# Fitting an antibody to chorismate mutase

The target is chorismate mutase from Carnobacteriaceae: MLENERKSIDEIDRQLVALFEKRMHVTKKIAQVKSENQLPIYDAVREAAVIDKVIQYLTDDSLSEELSQFYVSLMNISKNYQEKTSK

The starting binder is an antibody Fv: VH: QVQLQESGPELVKPGASVKISCKASGYTSTYPFVSWVKQSNGKSLEWIGIILTYYGDINYNQKFKGKATLTVDQASSTAYMQLNSLTSEDSAVYYCVRSGKKVSSFGYWGQGTTLTVSS VL: DIVLTQSPSSIYASLGERVTLTCKASQDVDSNLNWFQQKPGKSPKTLIYRASNLDDGVPSRFSGGGSGQDYSLTISSLEFEDIGIYYCLQGYSDPMTFGGGTRLEIK

Co-folded model of the target and the binder:
Amino acid sequence: MLENERKSIDEIDRQLVALFEKRMHVTKKIAQVKSENQLPIYDAVREAAVIDKVIQYLTDDSLSEELSQFYVSLMNISKNYQEKTSK
Amino acid sequence: QVQLQESGPELVKPGASVKISCKASGYTSTYPFVSWVKQSNGKSLEWIGIILTYYGDINYNQKFKGKATLTVDQASSTAYMQLNSLTSEDSAVYYCVRSGKKVSSFGYWGQGTTLTVSS
Amino acid sequence: DIVLTQSPSSIYASLGERVTLTCKASQDVDSNLNWFQQKPGKSPKTLIYRASNLDDGVPSRFSGGGSGQDYSLTISSLEFEDIGIYYCLQGYSDPMTFGGGTRLEIK
Repeated sequence: MLENERKSIDEIDRQLVALFEKRMHVTKKIAQVKSENQLPIYDAVREAAVIDKVIQYLTDDSLSEELSQFYVSLMNISKNYQEKTSK
Repeated sequence: QVQLQESGPELVKPGASVKISCKASGYTSTYPFVSWVKQSNGKSLEWIGIILTYYGDINYNQKFKGKATLTVDQASSTAYMQLNSLTSEDSAVYYCVRSGKKVSSFGYWGQGTTLTVSS
Repeated sequence: DIVLTQSPSSIYASLGERVTLTCKASQDVDSNLNWFQQKPGKSPKTLIYRASNLDDGVPSRFSGGGSGQDYSLTISSLEFEDIGIYYCLQGYSDPMTFGGGTRLEIK
């Protein structure tokens, strides 16, 4: 009934997890640079700029609001992780 | 069908405070950012600050720290800006600017609120 | 603060002309450069985001370009409804800043 669709999502999820790990490792390096330069972790101006940039990557414009919500959540998770691991 | 309705024009005395509202309607989902902009003499534009509606993170232009206070009420889809200790230099048109579908900041502009500070 | 310098300050052009406005940033803004239009007596309307991307409902005669510090807005064939003031805005660095505007008028 939904077997092919569920297999497709499973494969996509493996890719998403791999990219999430890579992104989290890069944001940890960014946190080190911020700490060394006494820059704040929280910067709504930069977050808005990141969201504008990633919306530009879409080929399906109907997903822009969903991608924005996704990136707001993703960046909040990343900021919390940066605080947690910079101790 | 997105509409941003700012509160009406204000005529106030020096030293007073005012709270400008920006109510959004016609949205099918929440948008993450609201910015506020001051326009003086119909030309000069200054960014006041930005608020992340989901988590309440705020960045103010240093020039407006202590002058402006940004808040949101998510239940009513309304953003607010309070301006304190008003002087004639605060007379301007004030815009709220919200995320659009493709522009996370500066997507939709409100109609503007004219503030006149007069003795 | 990042200073945006718009030029020229005013343009007087004929219907159907190609018109180009420029915006120079005091430092690299990584294409975080928006353009918006303010018609007389109206609130602003966003035209271009991230240097070159048209917002929904913007006529295709508008285009944006540039990178780094140097950005431009082009109207390929001027129409009467294009009268107004055009502003650039950078969202790269806090504080966000605006250009001084370019006034566009019809001869």

The site is mostly helical, with nonpolar target residues such as V45, A48, I51 and V72 among charged ones such as D43, E47, D52 and K53. Binder residues are marked HC (heavy chain) or LC (light chain); unmarked residues are the target's. Numbering is sequential along each chain. All structures and binding effects here are computed, not measured.

## The heavy-chain loops and the helical face

Round 1. What do HC T53P and LC V29I do to affinity?

Prediction: They leave it about unchanged. Neither position makes lasting contact with the target, before or after.

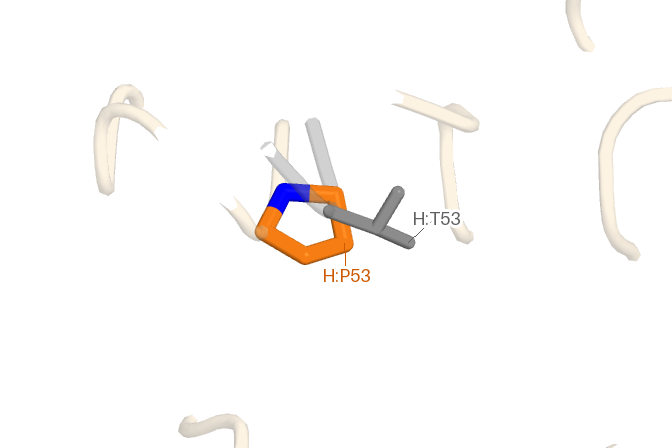
HC T53P, old side chain gray and new orange, with no target residue (blue in close-ups) near enough to draw. Each close-up shows one of several predicted models, with close polar atoms joined by dashes; a bond that most other predictions lack is treated as absent in the text.

Round 2. Say we introduce HC F33Y with LC N53S, G91S and D94G. Gain, loss or no real change?

Prediction: No real change. LC G94 trades repulsion with D43 for a backbone hydrogen bond but gives up V45. HC Y33 keeps A48 and I51 while losing A44 and E47, and LC S53 releases Q56. These effects may cancel.

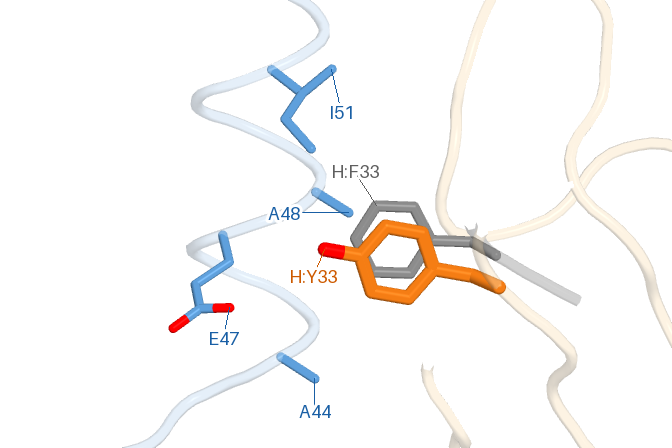
HC F33Y beside target A44, E47, A48 and I51.

Round 3. If the starting design acquires HC Y31N, D57E, K102R and S105L, which way does binding move?

Prediction: Downward, most likely. The replacements put at risk HC Y31's hydrogen bond to E65 and two salt bridges, HC D57 to K79 and HC K102 to D61. The variant cannot be placed reliably, so the cause stays open.

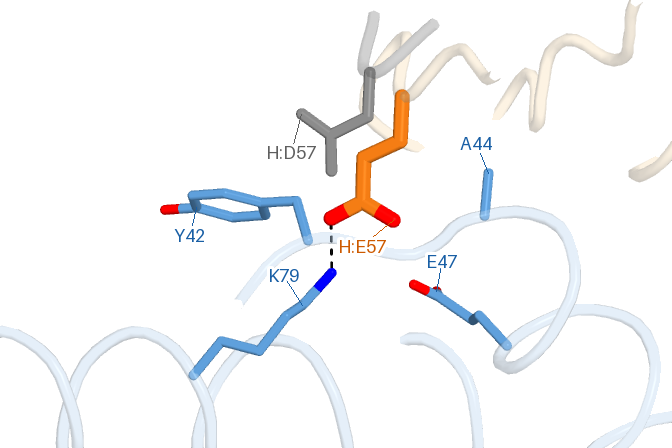
HC D57E with target Y42, E47 and K79.

Round 4. Would you expect HC F33W and S104I, with LC D30N and S93R, to help engagement?

Prediction: No, they should hinder it. Gone are HC S104's hydroxyl, which bonds to A48 and D52, and LC D30's charge, which pairs with K53. Two enlarged side chains might also crowd I51, but the modeled arrangement is too uncertain to tell.

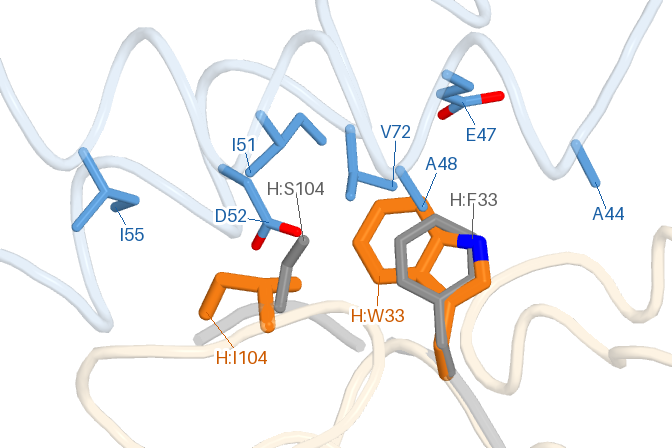
HC F33W and S104I around target A48, I51 and D52.

Round 5. What happens to affinity with HC Y54W, HC V103R and LC S93Y?

Prediction: It stays about level. The tryptophan keeps V72 and adds Q69, while the other two positions still only graze the target.

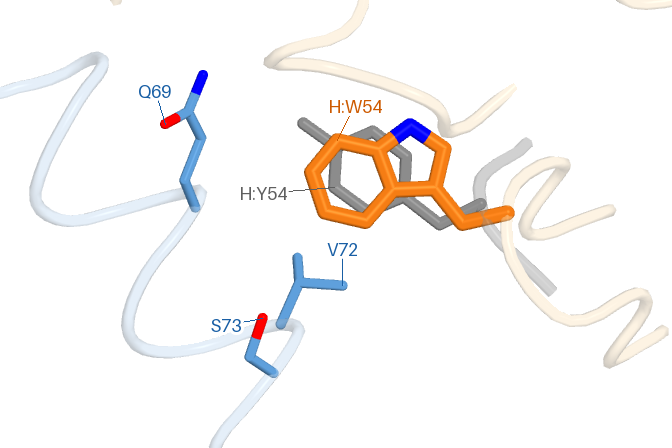
HC Y54W near target Q69, V72 and S73.

Round 6. Suppose we make HC F33E, HC Y54R and LC D30N. Gain, loss or neither?

Prediction: A large loss. No dependable structure emerges. Plausibly, exchanging the ring against A48 and I51 for an acid near E47 is costly, though packing on V72 and the K53 salt bridge are also at stake.

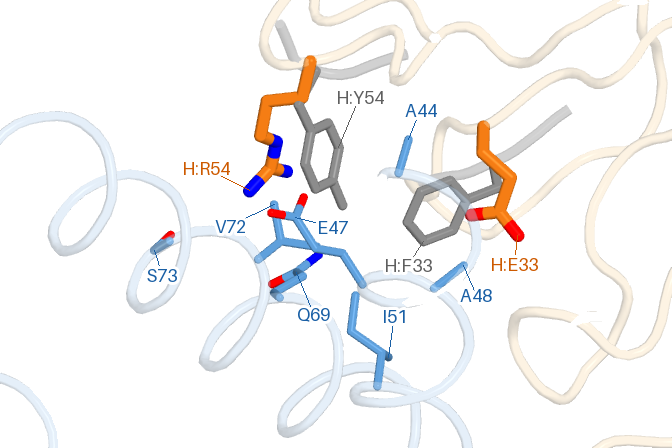
HC F33E and Y54R with target E47, I51 and V72.

## Around target D43 and D52

Round 7. Where does binding go with HC I58T and S104A plus LC S93T and D94S?

Prediction: Upward, most likely. LC S94 removes a negative charge beside D43 and still touches V45. HC A104 sheds the hydroxyl's bonds but keeps its I51 packing and backbone bond to D52. Both threonines only brush the target, while LC Y92 picks up R46. Reduced repulsion may contribute, but no replacement is isolated. All four carry forward into the best design so far.

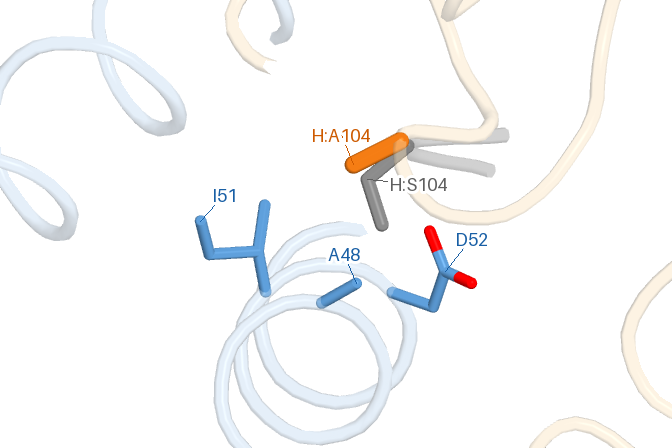
HC S104A against target A48, I51 and D52.

Round 8. Should HC Y54N and T58V, with LC T93E and M96V, help this binder?

Prediction: No, engagement seems unaffected. HC N54 largely withdraws from Q69 and V72, perhaps offset by LC E93 settling against the oppositely charged R46. LC V96 still reaches V45.

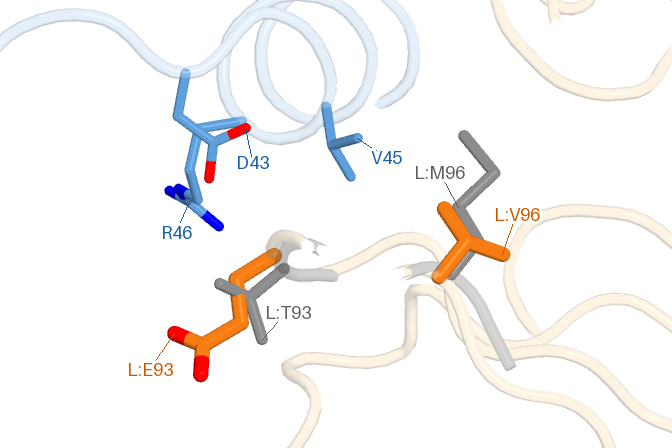
LC T93E and M96V with target D43, V45 and R46.

Round 9. How do HC Y54D, N59L and K101Q, plus LC Y92F, affect affinity?

Prediction: They lower it. HC D54 loses Q69 and V72, HC Q101 loses S64 and E65, and neighboring HC K102 drops its D61 salt bridge. Nonpolar HC L59 meets charged D43, probably a poor match. LC F92 holds R46 as the tyrosine does.

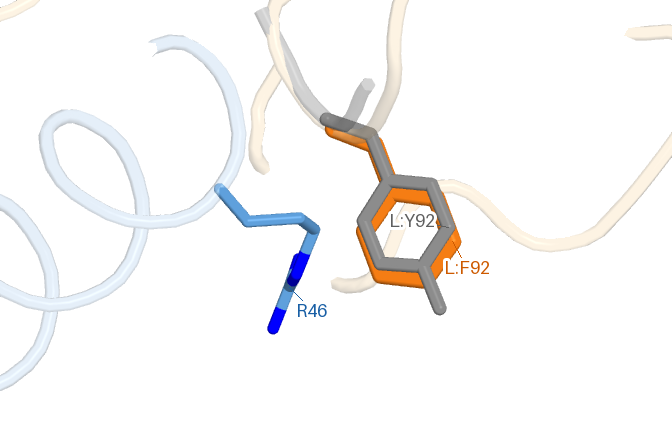
LC Y92F beside target R46.

Round 10. Say we build in HC Y55A with LC R50H, G91L and Y92R. Does binding gain, lose or hold?

Prediction: No real change. HC A55 abandons V72 and N76, LC H50 loses D52, and LC R92 brings positive charge near R46. New packing, by LC L91 on A49 and by HC I50 and HC L52 on A44, may compensate.

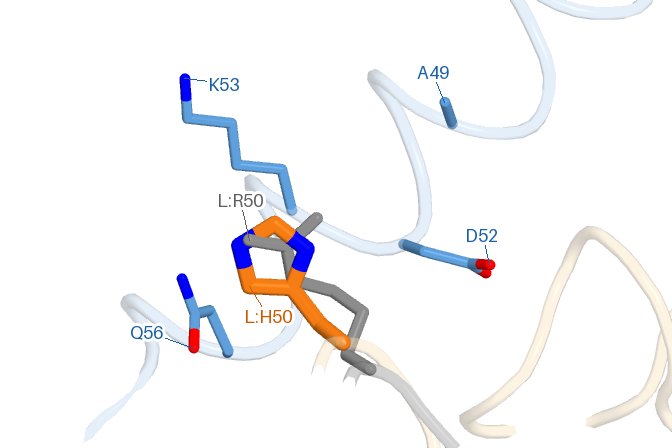
LC R50H facing target D52, K53 and Q56.

Round 11. If the best design so far takes HC N59H with LC D30E, R50F and S94P, which way does binding move?

Prediction: Probably downward. LC F50 keeps the arginine's packing but lacks its hydrogen bond to Q56 and its charge near D52, a possible cause. LC E30 retains the K53 salt bridge, LC P94 retains V45, and HC H59 gains a bond to D43.

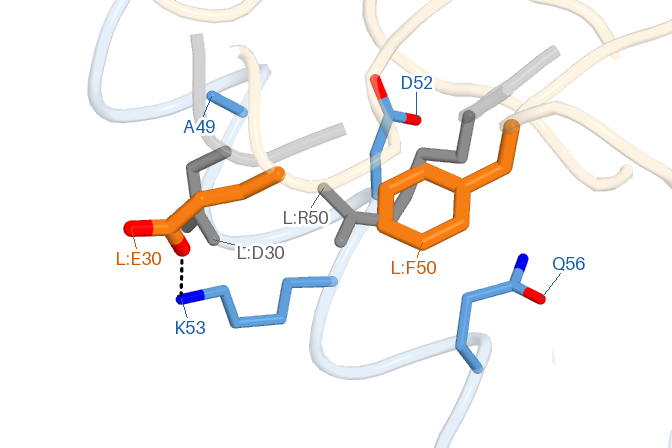
LC R50F and D30E with target D52, K53 and Q56.

Round 12. Would HC A104M and LC Y92W improve engagement?

Prediction: No, it looks unaffected. Methionine extends beyond I51 to A48, D52, I55 and S68, and tryptophan adds A49. Lost backbone bonds, HC K101 to S64 and HC S105 to D52, may offset that packing.

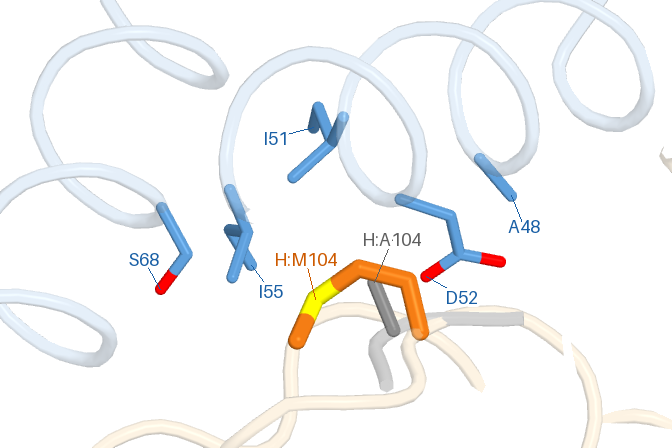
HC A104M among target A48, I51, I55 and S68.

Round 13. What do HC A104S, HC S105Q and LC M96L do to affinity?

Prediction: They reduce it. HC S104 regains its hydroxyl bonds but loses I51, while HC Q105 trades its bonds to D52 for contact with A48. LC L96 keeps V45. The restored bonds apparently do not cover the losses.

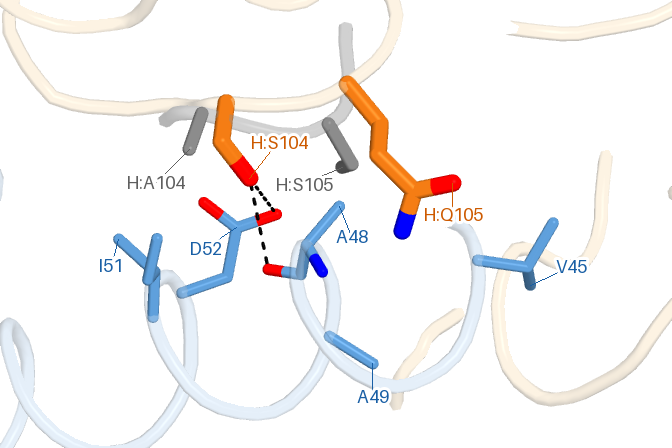
HC A104S and S105Q near target A48, I51 and D52.

Round 14. Suppose we add HC I50L, K101L and V103I, plus LC S94T. Gain, loss or neither?

Prediction: Loss. HC L101 stays against acidic E65 without a complementary charge and loses the backbone bond to S64. That may outweigh HC L50's closer fit on A44 and V45. LC T94 swaps V45 packing for a bond to D43.

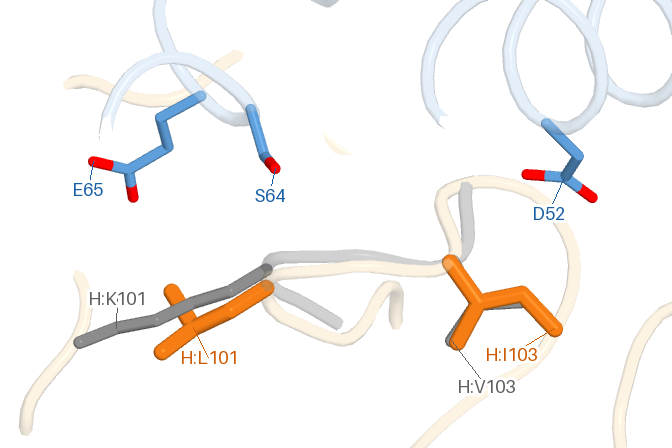
HC K101L and V103I with target D52, S64 and E65.

## Target I51, V72 and the surrounding rim

Round 15. Given HC F33Y and Y54K, where does binding head?

Prediction: Upward, most likely. HC Y33 keeps a ring against A48 and I51, while HC K54 exchanges packing on Q69 and V72 for a hydrogen bond to S73. LC T93 also gains a bond to D43. Either replacement could be responsible, and both are kept.

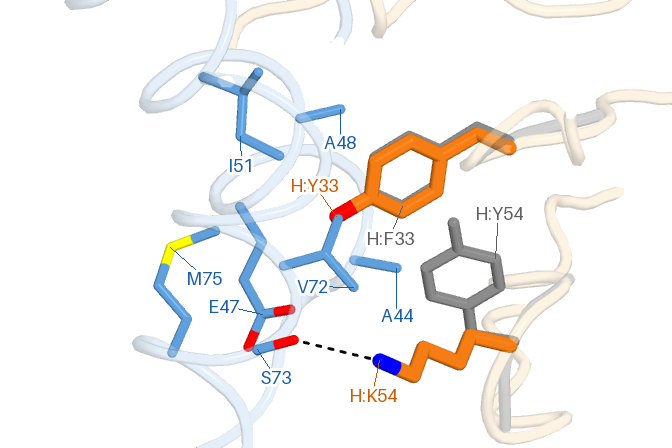
HC F33Y and Y54K with target A48, I51, V72 and S73.

Round 16. Would you expect HC A104I with LC N32S and M96A to help?

Prediction: Yes, they should help. HC I104 spans A48, I51 and I55, a nonpolar match that preserves the backbone bond to D52. LC A96 still meets V45, and LC S32 stays marginal. All three carry forward. The same isoleucine appears in round 4's loss, so its companions probably matter.

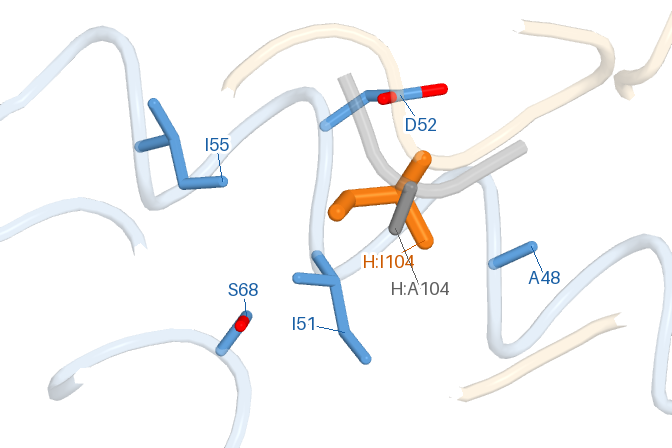
HC A104I among target A48, I51, D52 and I55.

Round 17. How does affinity respond to HC Y27Q, V34I and T53P, plus LC D55M?

Prediction: It rises. None touches the target steadily, so direct contacts cannot explain this. Loop reshaping is possible, since HC Y31 gains Q69 and V72, and HC Y33 also reaches V72. All four are kept.

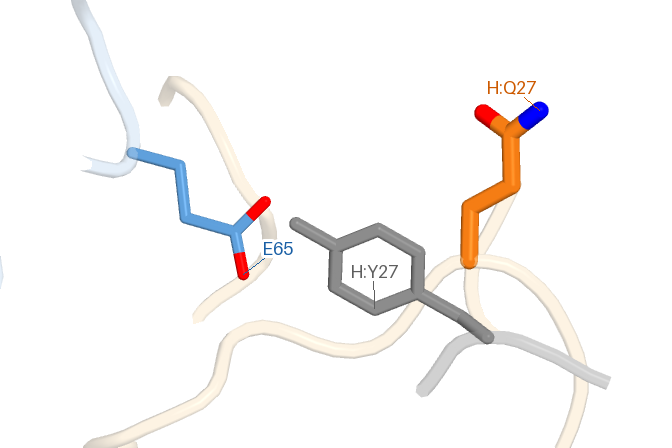
HC Y27Q with target E65.

Round 18. Say we engineer in HC Y33P, L52I and S105Q, plus LC D30S. Gain, loss or no real change?

Prediction: A large loss. HC Y33 covers A44, E47, A48, I51 and V72 and hydrogen-bonds to E47, whereas proline merely skims A48. That is probably the main cost, although HC I52 also loses V72 and LC S30 loses K53. HC Q105 keeps the serine's contacts.

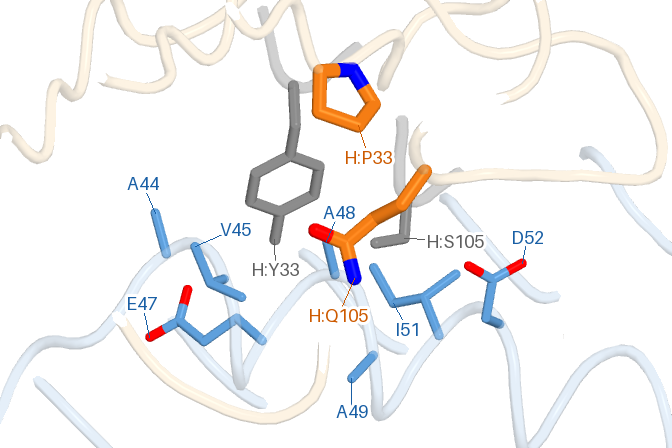
HC Y33P and S105Q with target E47, A48, I51 and D52.

## The whole interface

The best design combines rounds 7, 15, 16 and 17. Its interface is modeled with confidence, and it is predicted to bind far better than the start.

Its sequence: VH: QVQLQESGPELVKPGASVKISCKASGQTSTYPYISWVKQSNGKSLEWIGIILPKYGDTNYNQKFKGKATLTVDQASSTAYMQLNSLTSEDSAVYYCVRSGKKVISFGYWGQGTTLTVSS VL: DIVLTQSPSSIYASLGERVTLTCKASQDVDSSLNWFQQKPGKSPKTLIYRASNLMDGVPSRFSGGGSGQDYSLTISSLEFEDIGIYYCLQGYTSPATFGGGTRLEIK

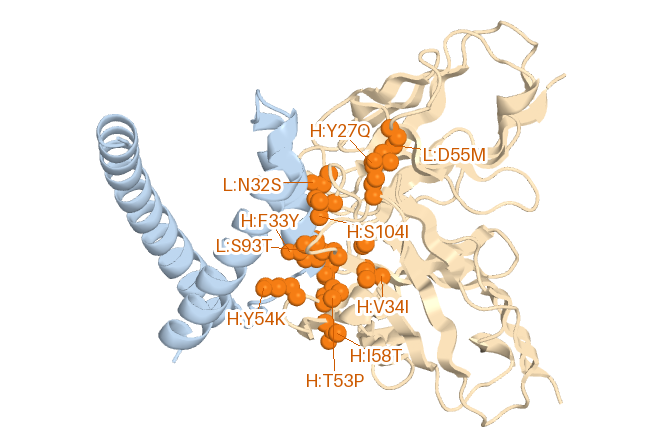
The final complex, target pale blue and binder pale orange, with side chains that differ from the start as orange spheres.

Because replacements come in groups, lessons about single positions are inferences. The predictions favor a nonpolar center: tyrosine at HC 33 and isoleucine at HC 104 over A48 and I51, with HC W47, HC I50 and LC A96 around V45.

Around that center, they favor small, neutral polar residues at LC 93 and LC 94 beside D43, hydrogen bonds from HC N59 and HC S105, and complementary charges: HC D57 with K79, HC K101 with E65, LC D30 with K53, and LC R50 near D52.

They argue against an acid or proline at HC 33, larger residues at HC 105, and removing the charge at HC 101. Extra contact alone does not reliably improve predicted binding, so look for packing that leaves nearby backbone hydrogen bonds intact.